Edits to an antibody Fv directed at a DUF3630 family protein

The target was a DUF3630 family protein from Alteromonadales, possibly a single domain of it. The site was a largely helical surface bordered by loops. Every structure and binding outcome described here was predicted by computation, not measured.

Target sequence: MQQINKVDLENNNLLLITFKQMWDQDDISDLSELIFSQFDGARIIEAVTGADRQYYRFNYHNEYLILHFESYSNACWLEPEDQQSSEKIADIGRYLQHNII

Starting design: VH: DVQLQESGPSLVKPSQTLSLTCSVTGDSITNGAWSWIRKFPGNRLEYMGYVSYDGTTRYNPSLKSRISITRDTSKNQYYLDLNSVTTEDTATYYCANGNLQYWGQGTLVTVSA VL: DIVLTQSPATLSVTPGNSVSLSCRASQSVRFLLHWYQQKSHESPRLLIKYATLLESGIPSRFRGRGRGTRFRLSINSVETEDFGMYFCQQSREFPSTFGGGTKLEIK

Predicted structure:
């Protein structure tokens, strides 16, 4: 089972999420479940699966957020859909770091 | 590291409000979610609810709106109020962080006339 | 609510022997299943998170397995400090729920 290694706030606007081990596209279902398990009451609005990319657009409280996976670069990040969400994204980052890791 | 400590009365009369305090050290309650759990006689555990970093709360429906969880971020404490208690609310009450990694010692509350 | 059923209710073992405890969920919790130990007069102690991940500071004789609806906790070569209650807990759906526990006692 994978674990979140760290959550880093990038440019005050998105959260870079790293895992302790390399992952591939087959792992994304479990990785997304791990992350969403921390967002009690979140509502997934859209889930898009592509060959090397996957994203989930969701609502948490009053924020609209996008969780991205790119398997080729082994990248995962969380971003707000609008610029007013940047202060909330920092709070969410601290929450994830303290509550999961 | 994070430490949690419950405090409050050990005896409450039926129909009254059970009120408990959880004091948190080693972390700010603004950084995570904070829970109340109780253990009934006979080893049954019940998750009661939480207050999260942004003040959002969620409660177990089994408590039928009798429950209120609040916090005071300046004191780094959060609280449980359980209204209209009966003898069926006799339990050991625990505070814990959101992923239930860190638990308080627990406090036995007896509801008795 | 998701019901977690633990078996057996009581398990008697001689120290040095190995045991396995069961937890069954009424519906899939995927890997969002956790194991706790509670000794007399103590608070619960997290042993295994997310079905298989050993919590920091927990001896490697503890091992979790399972996914979906069926989970097991194994203790290899039980030690005297291992006696007590063991609970599973799911975090897939609110409210989180716990199993009824397995009491591990000396034979």
């Amino acid at each position: 089972m994978q674990q979140i290694n760290k959550v880093d706030l990038e440019n005050n606007n998105l959260l870079l999420i790293t895992f302790k081990q390399m992952w591939d596209q087959d792992d994304i279902s479990d990785l997304s479940e791990l992350i969403f398990s921390q967002f009690d009451g979140a509502r997934i609005i859209e889930a898009v699966t592509g060959a090397d990319r996957q994203y989930y657009r969701f609502n948490y409280h009053n924020e609209y957020l996008i969780l991205h996976f790119e398997s080729y670069s082994n990248a995962c990040w969380l971003e707000p859909e609008d610029q007013q969400s940047s202060e909330k994204i920092a709070d969410i980052g601290r929450y994830l770091q303290h509550n999961i890791i | 590291d994070v430490q949690l400590q419950e405090s409050g009365p050990s005896l409450v009369k039926p129909s009254q409000t059970l009120s408990l305090t959880c004091s948190v050290t080693g972390d700010s309650i603004t950084n995570g979610a904070w829970s109340w759990i109780r253990k009934f006689p006979g080893n049954r555990l019940e998750y009661m609810g939480y207050v999260s970093y942004d003040g959002t709360t969620r409660y177990n429906p089994s408590l039928k709106s009798r429950i209120s969880i609040t916090r005071d971020t300046s004191k780094n404490q959060y609280y449980l109020d359980l209204n209209s208690v009966t003898t069926e609310d006799t339990a050991t009450y625990y505070c814990a962080n959101g992923n239930l990694q860190y638990w308080g010692q627990g406090t036995l509350v007896t509801v008795s006339a | 609510d998701i019901v977690l059923t633990q078996s057996p209710a009581t398990l008697s073992v001689t120290p040095g022997n190995s045991v396995s405890l069961s937890c069954r969920a009424s519906q899939s919790v995927r890997f969002l299943l956790h194991w706790y130990q509670q000794k007399s007069h103590e608070s619960p102690r997290l042993l295994i998170k997310y079905a298989t991940l050993l919590e920091s500071g927990i001896p490697s004789r503890f091992r979790g397995r399972g996914r979906g609806t069926r989970f097991r906790l194994s203790i290899n070569s039980v030690e005297t400090e291992d006696f007590g209650m063991y609970f599973c807990q799911q975090s897939r759906e609110f409210p989180s729920t716990f199993g009824g526990g397995t009491k591990l006692e000396i034979k």

Residues are numbered sequentially along each chain, and binder residues are marked heavy or light. In the starting model, light R30, R67 and R92 formed salt bridges with an acidic patch at target D30 and E33, while light F31 and L32 packed alongside. The heavy chain met target D40, H61 and the helix bearing D91, Y95, H98 and N99. Each variant was made from, and compared with, the best design up to that point, called the working design.

With the starting design as the baseline, heavy A33N raised predicted affinity. This CDR-H1 alanine had only grazed target Y95 and N99, whereas asparagine packed against Y95 and hydrogen-bonded to it. A somewhat longer, polar side chain apparently made use of space beside the tyrosine. The edit was kept.

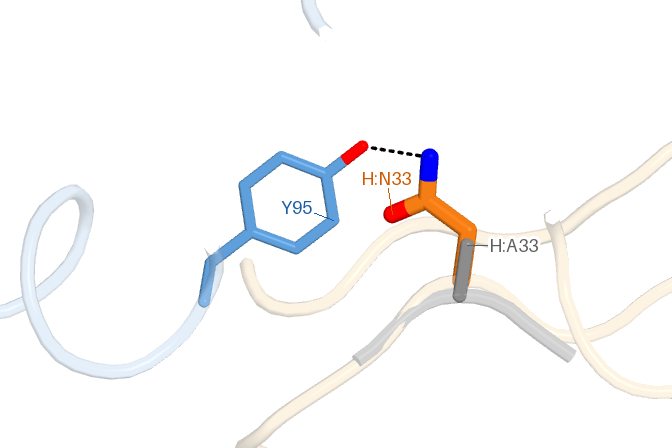
Heavy A33N beside target Y95, with the old side chain in gray, the new one in orange and the target in blue. Each close-up shows one of several predicted models, with close polar atoms joined by dashes; the text follows the consensus of the predictions, so the two can differ.

With heavy D54L, in CDR-H2, predicted binding suffered. Leucine rested against target H61 but could not keep the aspartate's hydrogen bond to it. Elsewhere, heavy N31 gained a hydrogen bond to target H98, and heavy Y53 exchanged its packing against target Y60 for a hydrogen bond. These gains seemingly did not offset the losses, and the aspartate stayed.

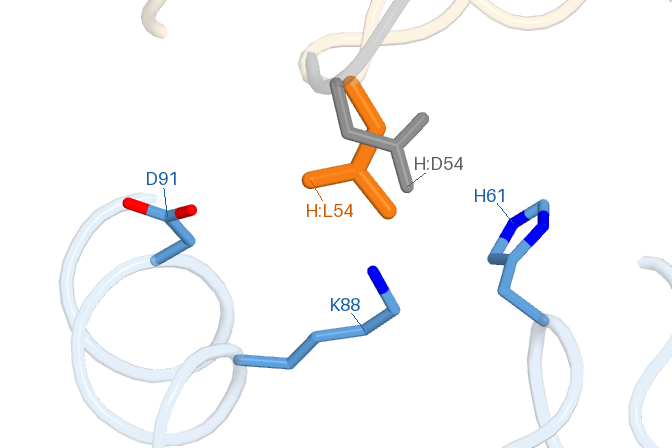
Heavy D54L with target H61, K88 and D91.

When the binder took on light T52F, the result was a large predicted loss of binding. The CDR-L2 threonine had made only marginal contact with target M1, and the variant could not be placed reliably on the target. The ring may have been too bulky, but the contacts did not establish a cause. The edit was dropped.

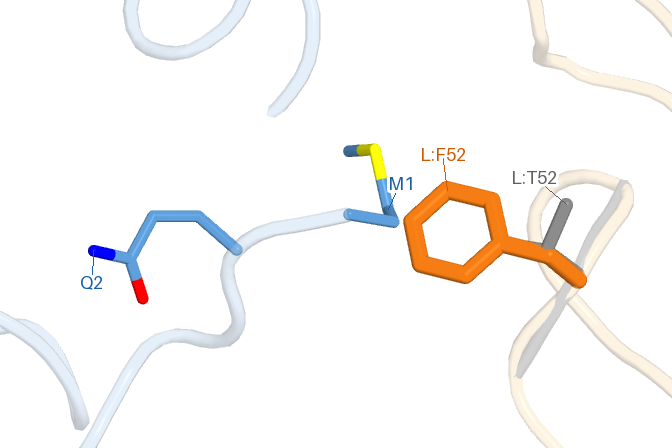
Light T52F laid onto the earlier design's pose, near target M1 and Q2.

For heavy D54E, the prediction was much weaker binding than in the working design. No dependable binding arrangement emerged. Glutamate retains the charge of aspartate and adds one methylene, so the hydrogen bond to target H61 probably depended on reach and geometry, with charge alone insufficient. Aspartate was retained.

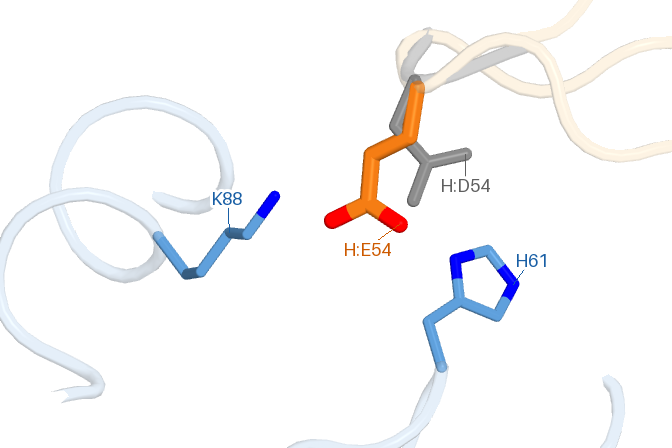
Heavy D54E superimposed on the earlier pose, with target H61 and K88.

Carrying heavy D54T, the binder was severely impaired in modelled binding, and its placement was unreliable. Threonine can form hydrogen bonds, but it is neutral and branches close to the backbone, so it may have been unable to engage target H61 as aspartate had. The working design was unchanged.

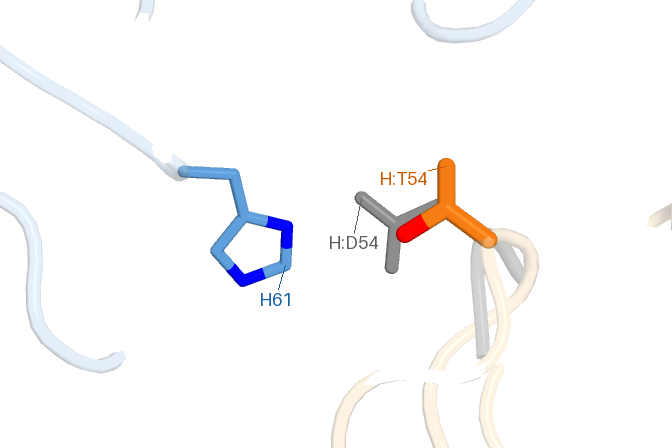
Heavy D54T laid onto the earlier pose, next to target H61.

Predicted affinity for the light F94I variant fell sharply. The CDR-L3 phenylalanine had lain against target D40, but with isoleucine the structure of the complex was uncertain. A branched aliphatic side chain may have been a poor substitute for a flat ring, and it was not adopted.

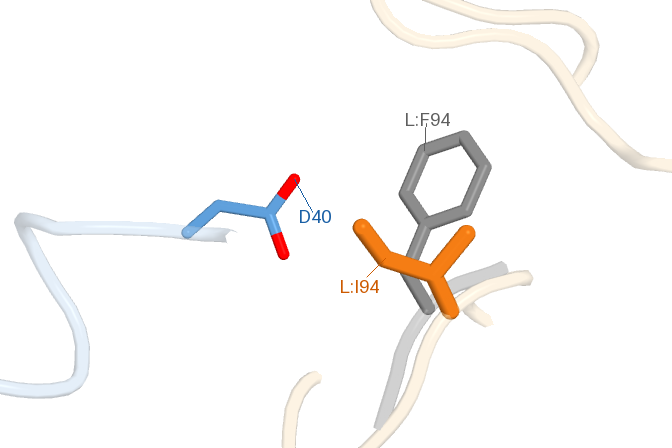
Light F94I overlaid on the earlier pose, beside target D40.

Relative to the working design, heavy N31G greatly lowered predicted affinity. This CDR-H1 asparagine had packed against target H98 and had a backbone hydrogen bond with target N99. Glycine was left with just a backbone hydrogen bond to H98. Lost packing and a more flexible loop could both have contributed, and the edit was discarded.

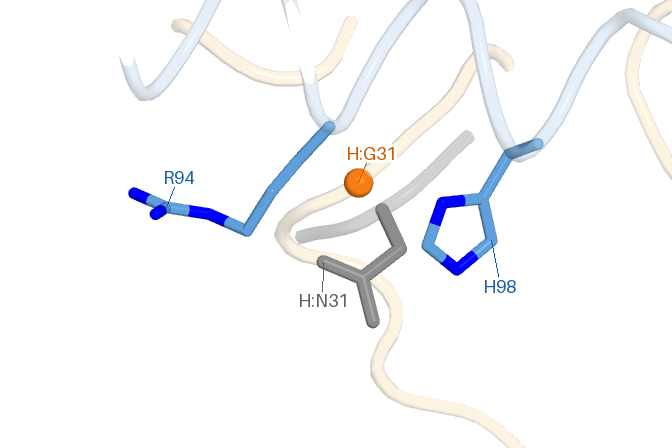
Heavy N31G with target R94 and H98.

With heavy D54R, computed binding suffered badly, and no trustworthy arrangement of the complex was found. Arginine reversed the charge and greatly lengthened the side chain facing target H61. Together with the leucine, glutamate and threonine results, this suggested that the position needed the particular size and hydrogen bonding of aspartate, which stayed.

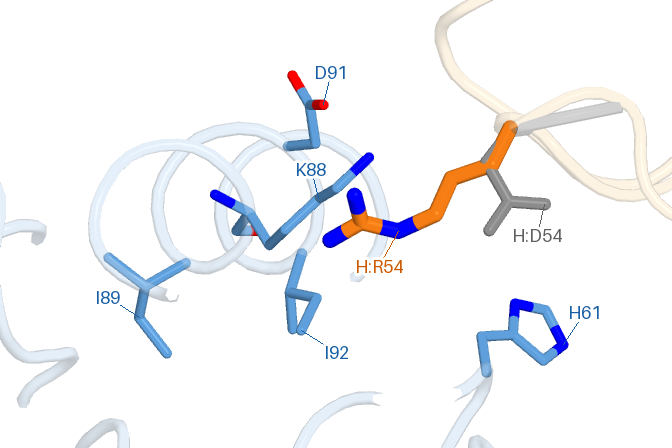
Heavy D54R superimposed on the earlier pose, with target H61, K88, I89, D91 and I92.

When the binder took on heavy G32L, the result was an improvement in predicted binding. The CDR-H1 glycine had scarcely reached target Y95 and N99, while leucine packed against target H98 and N99. Heavy N99, in CDR-H3, also gained a hydrogen bond to target N99. Leucine probably filled a gap against the helix, and the edit joined heavy A33N in the working design.

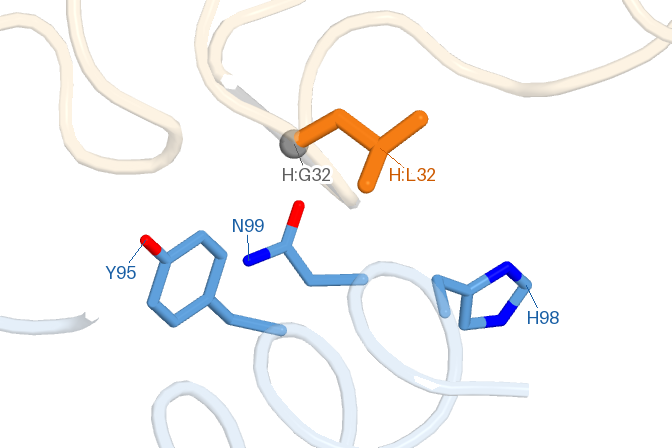
Heavy G32L with target Y95, H98 and N99.

For heavy Y53M, the prediction was greatly weakened binding. The CDR-H2 tyrosine had spanned target Y60, D91 and Y95, and the methionine variant had no well-defined position on the target. A narrow, flexible chain presumably could not replace the broad face of the ring. The tyrosine was kept.

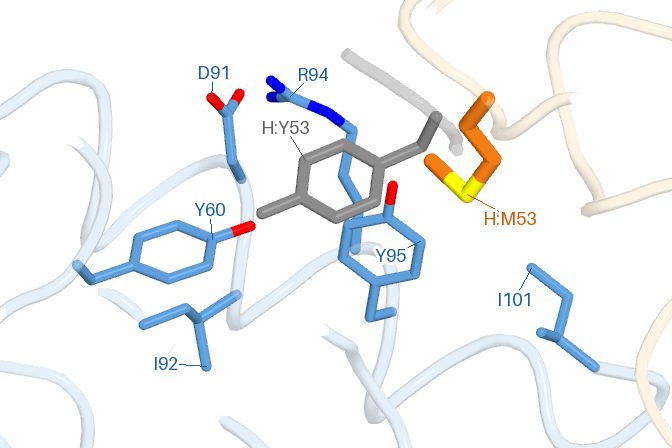
Heavy Y53M with target Y60, D91, I92, R94, Y95 and I101.

Carrying light R92K, the binder was about unchanged in modelled binding. At this CDR-L3 position, lysine preserved both the packing and the salt bridge with target E33, suggesting that either long, positive side chain would serve. With no clear gain, arginine remained.

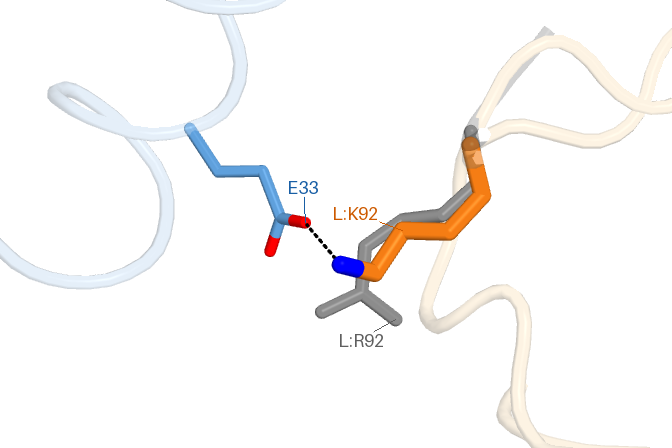
Light R92K beside target E33.

Predicted affinity for the heavy T56V variant went up. The CDR-H2 threonine had both packed against target H61 and hydrogen-bonded to it, and the similarly shaped valine kept only the packing. The contacts did not explain the gain, although a methyl group may have been less costly to bury than a hydroxyl. The edit was carried forward.

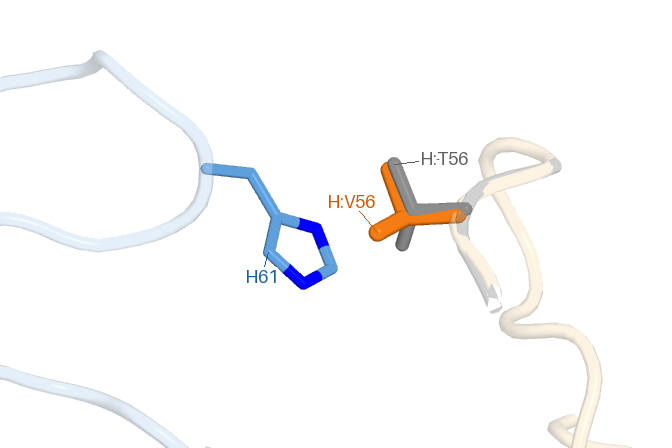
Heavy T56V beside target H61.

Against this new baseline, heavy Y53K lowered predicted affinity by a wide margin. The tyrosine's contacts with target Y60, D91 and Y95 gave way to an uncertain complex. Lysine might in principle have paired with D91, but like methionine it lacked the ring that this surface seemed to favor. The edit was dropped.

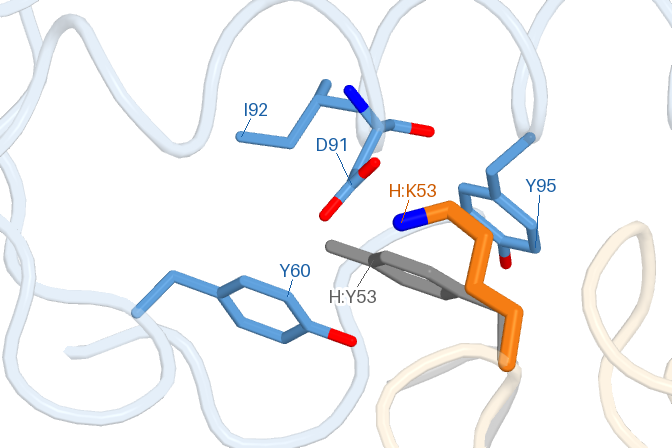
Heavy Y53K overlaid on the earlier pose, with target Y60, D91, I92 and Y95.

With light F94H, predicted binding was essentially unaffected. Histidine only brushed target D40, where phenylalanine had packed against it. The contrast with isoleucine suggested that a flat ring mattered more here than hydrophobicity or close contact with D40. Phenylalanine was retained.

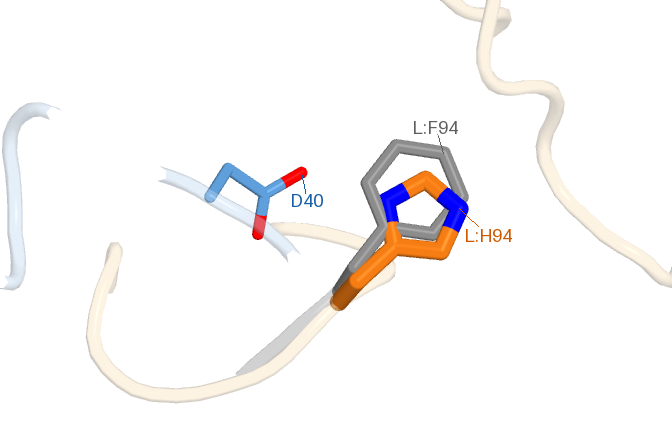
Light F94H near target D40.

When the binder took on light L53M, there was no appreciable change in computed binding. Methionine lay against target M1 and Q3 just as the CDR-L2 leucine had, so this contact apparently tolerated nonpolar side chains of similar size. The leucine stayed.

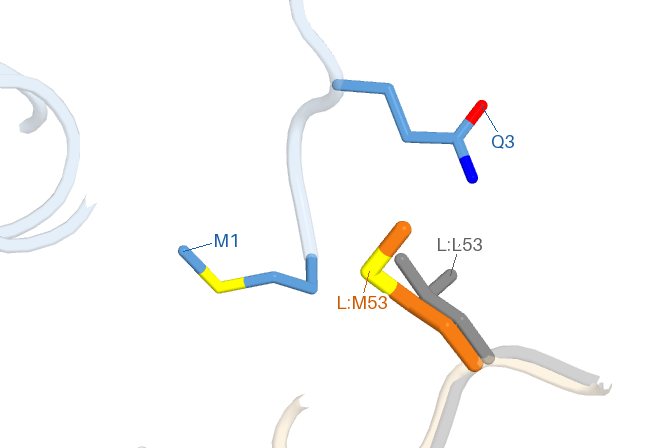
Light L53M with target M1 and Q3.

For light L32N, the prediction was far weaker binding. The CDR-L1 leucine had packed against target E33 and S37, and the variant could not be positioned with any certainty. Asparagine is similar in shape but polar, and it may have been ill suited to that packed setting. The edit was not adopted.

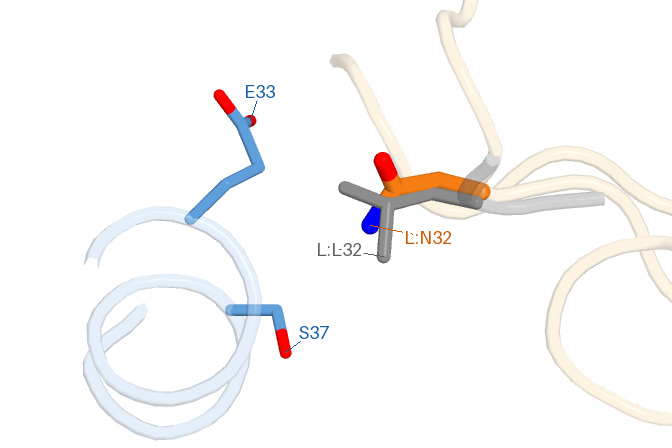
Light L32N laid onto the earlier pose, with target E33 and S37.

The best design overall was heavy G32L+A33N+T56V, with the light chain unchanged. Its predicted binding was far better than that of the starting design, and its interface was modelled with confidence.

Final design: VH: DVQLQESGPSLVKPSQTLSLTCSVTGDSITNLNWSWIRKFPGNRLEYMGYVSYDGVTRYNPSLKSRISITRDTSKNQYYLDLNSVTTEDTATYYCANGNLQYWGQGTLVTVSA VL: DIVLTQSPATLSVTPGNSVSLSCRASQSVRFLLHWYQQKSHESPRLLIKYATLLESGIPSRFRGRGRGTRFRLSINSVETEDFGMYFCQQSREFPSTFGGGTKLEIK

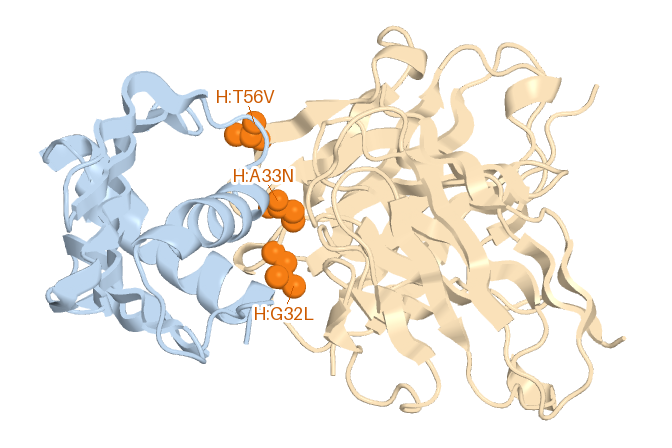
The final complex, with the target in pale blue, the binder in pale orange and the side chains of heavy G32L+A33N+T56V as orange spheres.

Taken together, the predictions favored a CDR-H1 that filled the space along target Y95, H98 and N99, with asparagine at heavy 31, leucine at heavy 32 and a hydrogen-bonding asparagine at heavy 33. In CDR-H2 they favored tyrosine at heavy 53 across target Y60, D91 and Y95, with aspartate at heavy 54 and a small nonpolar valine at heavy 56 against target H61. On the light chain, they supported leucine at 32, leucine or methionine at 53, arginine or lysine at 92, and a flat ring at 94. Other contacts persisted but were not tested by edits: heavy Y50 and R58 at target D40, light R30, F31 and R67 at the acidic patch, and light Y50 at target L34 and Q38. The changes to avoid, according to the predictions, were replacing heavy D54, removing the ring at heavy 53 or light 94, and placing glycine at heavy 31, asparagine at light 32 or a bulky phenylalanine at light 52.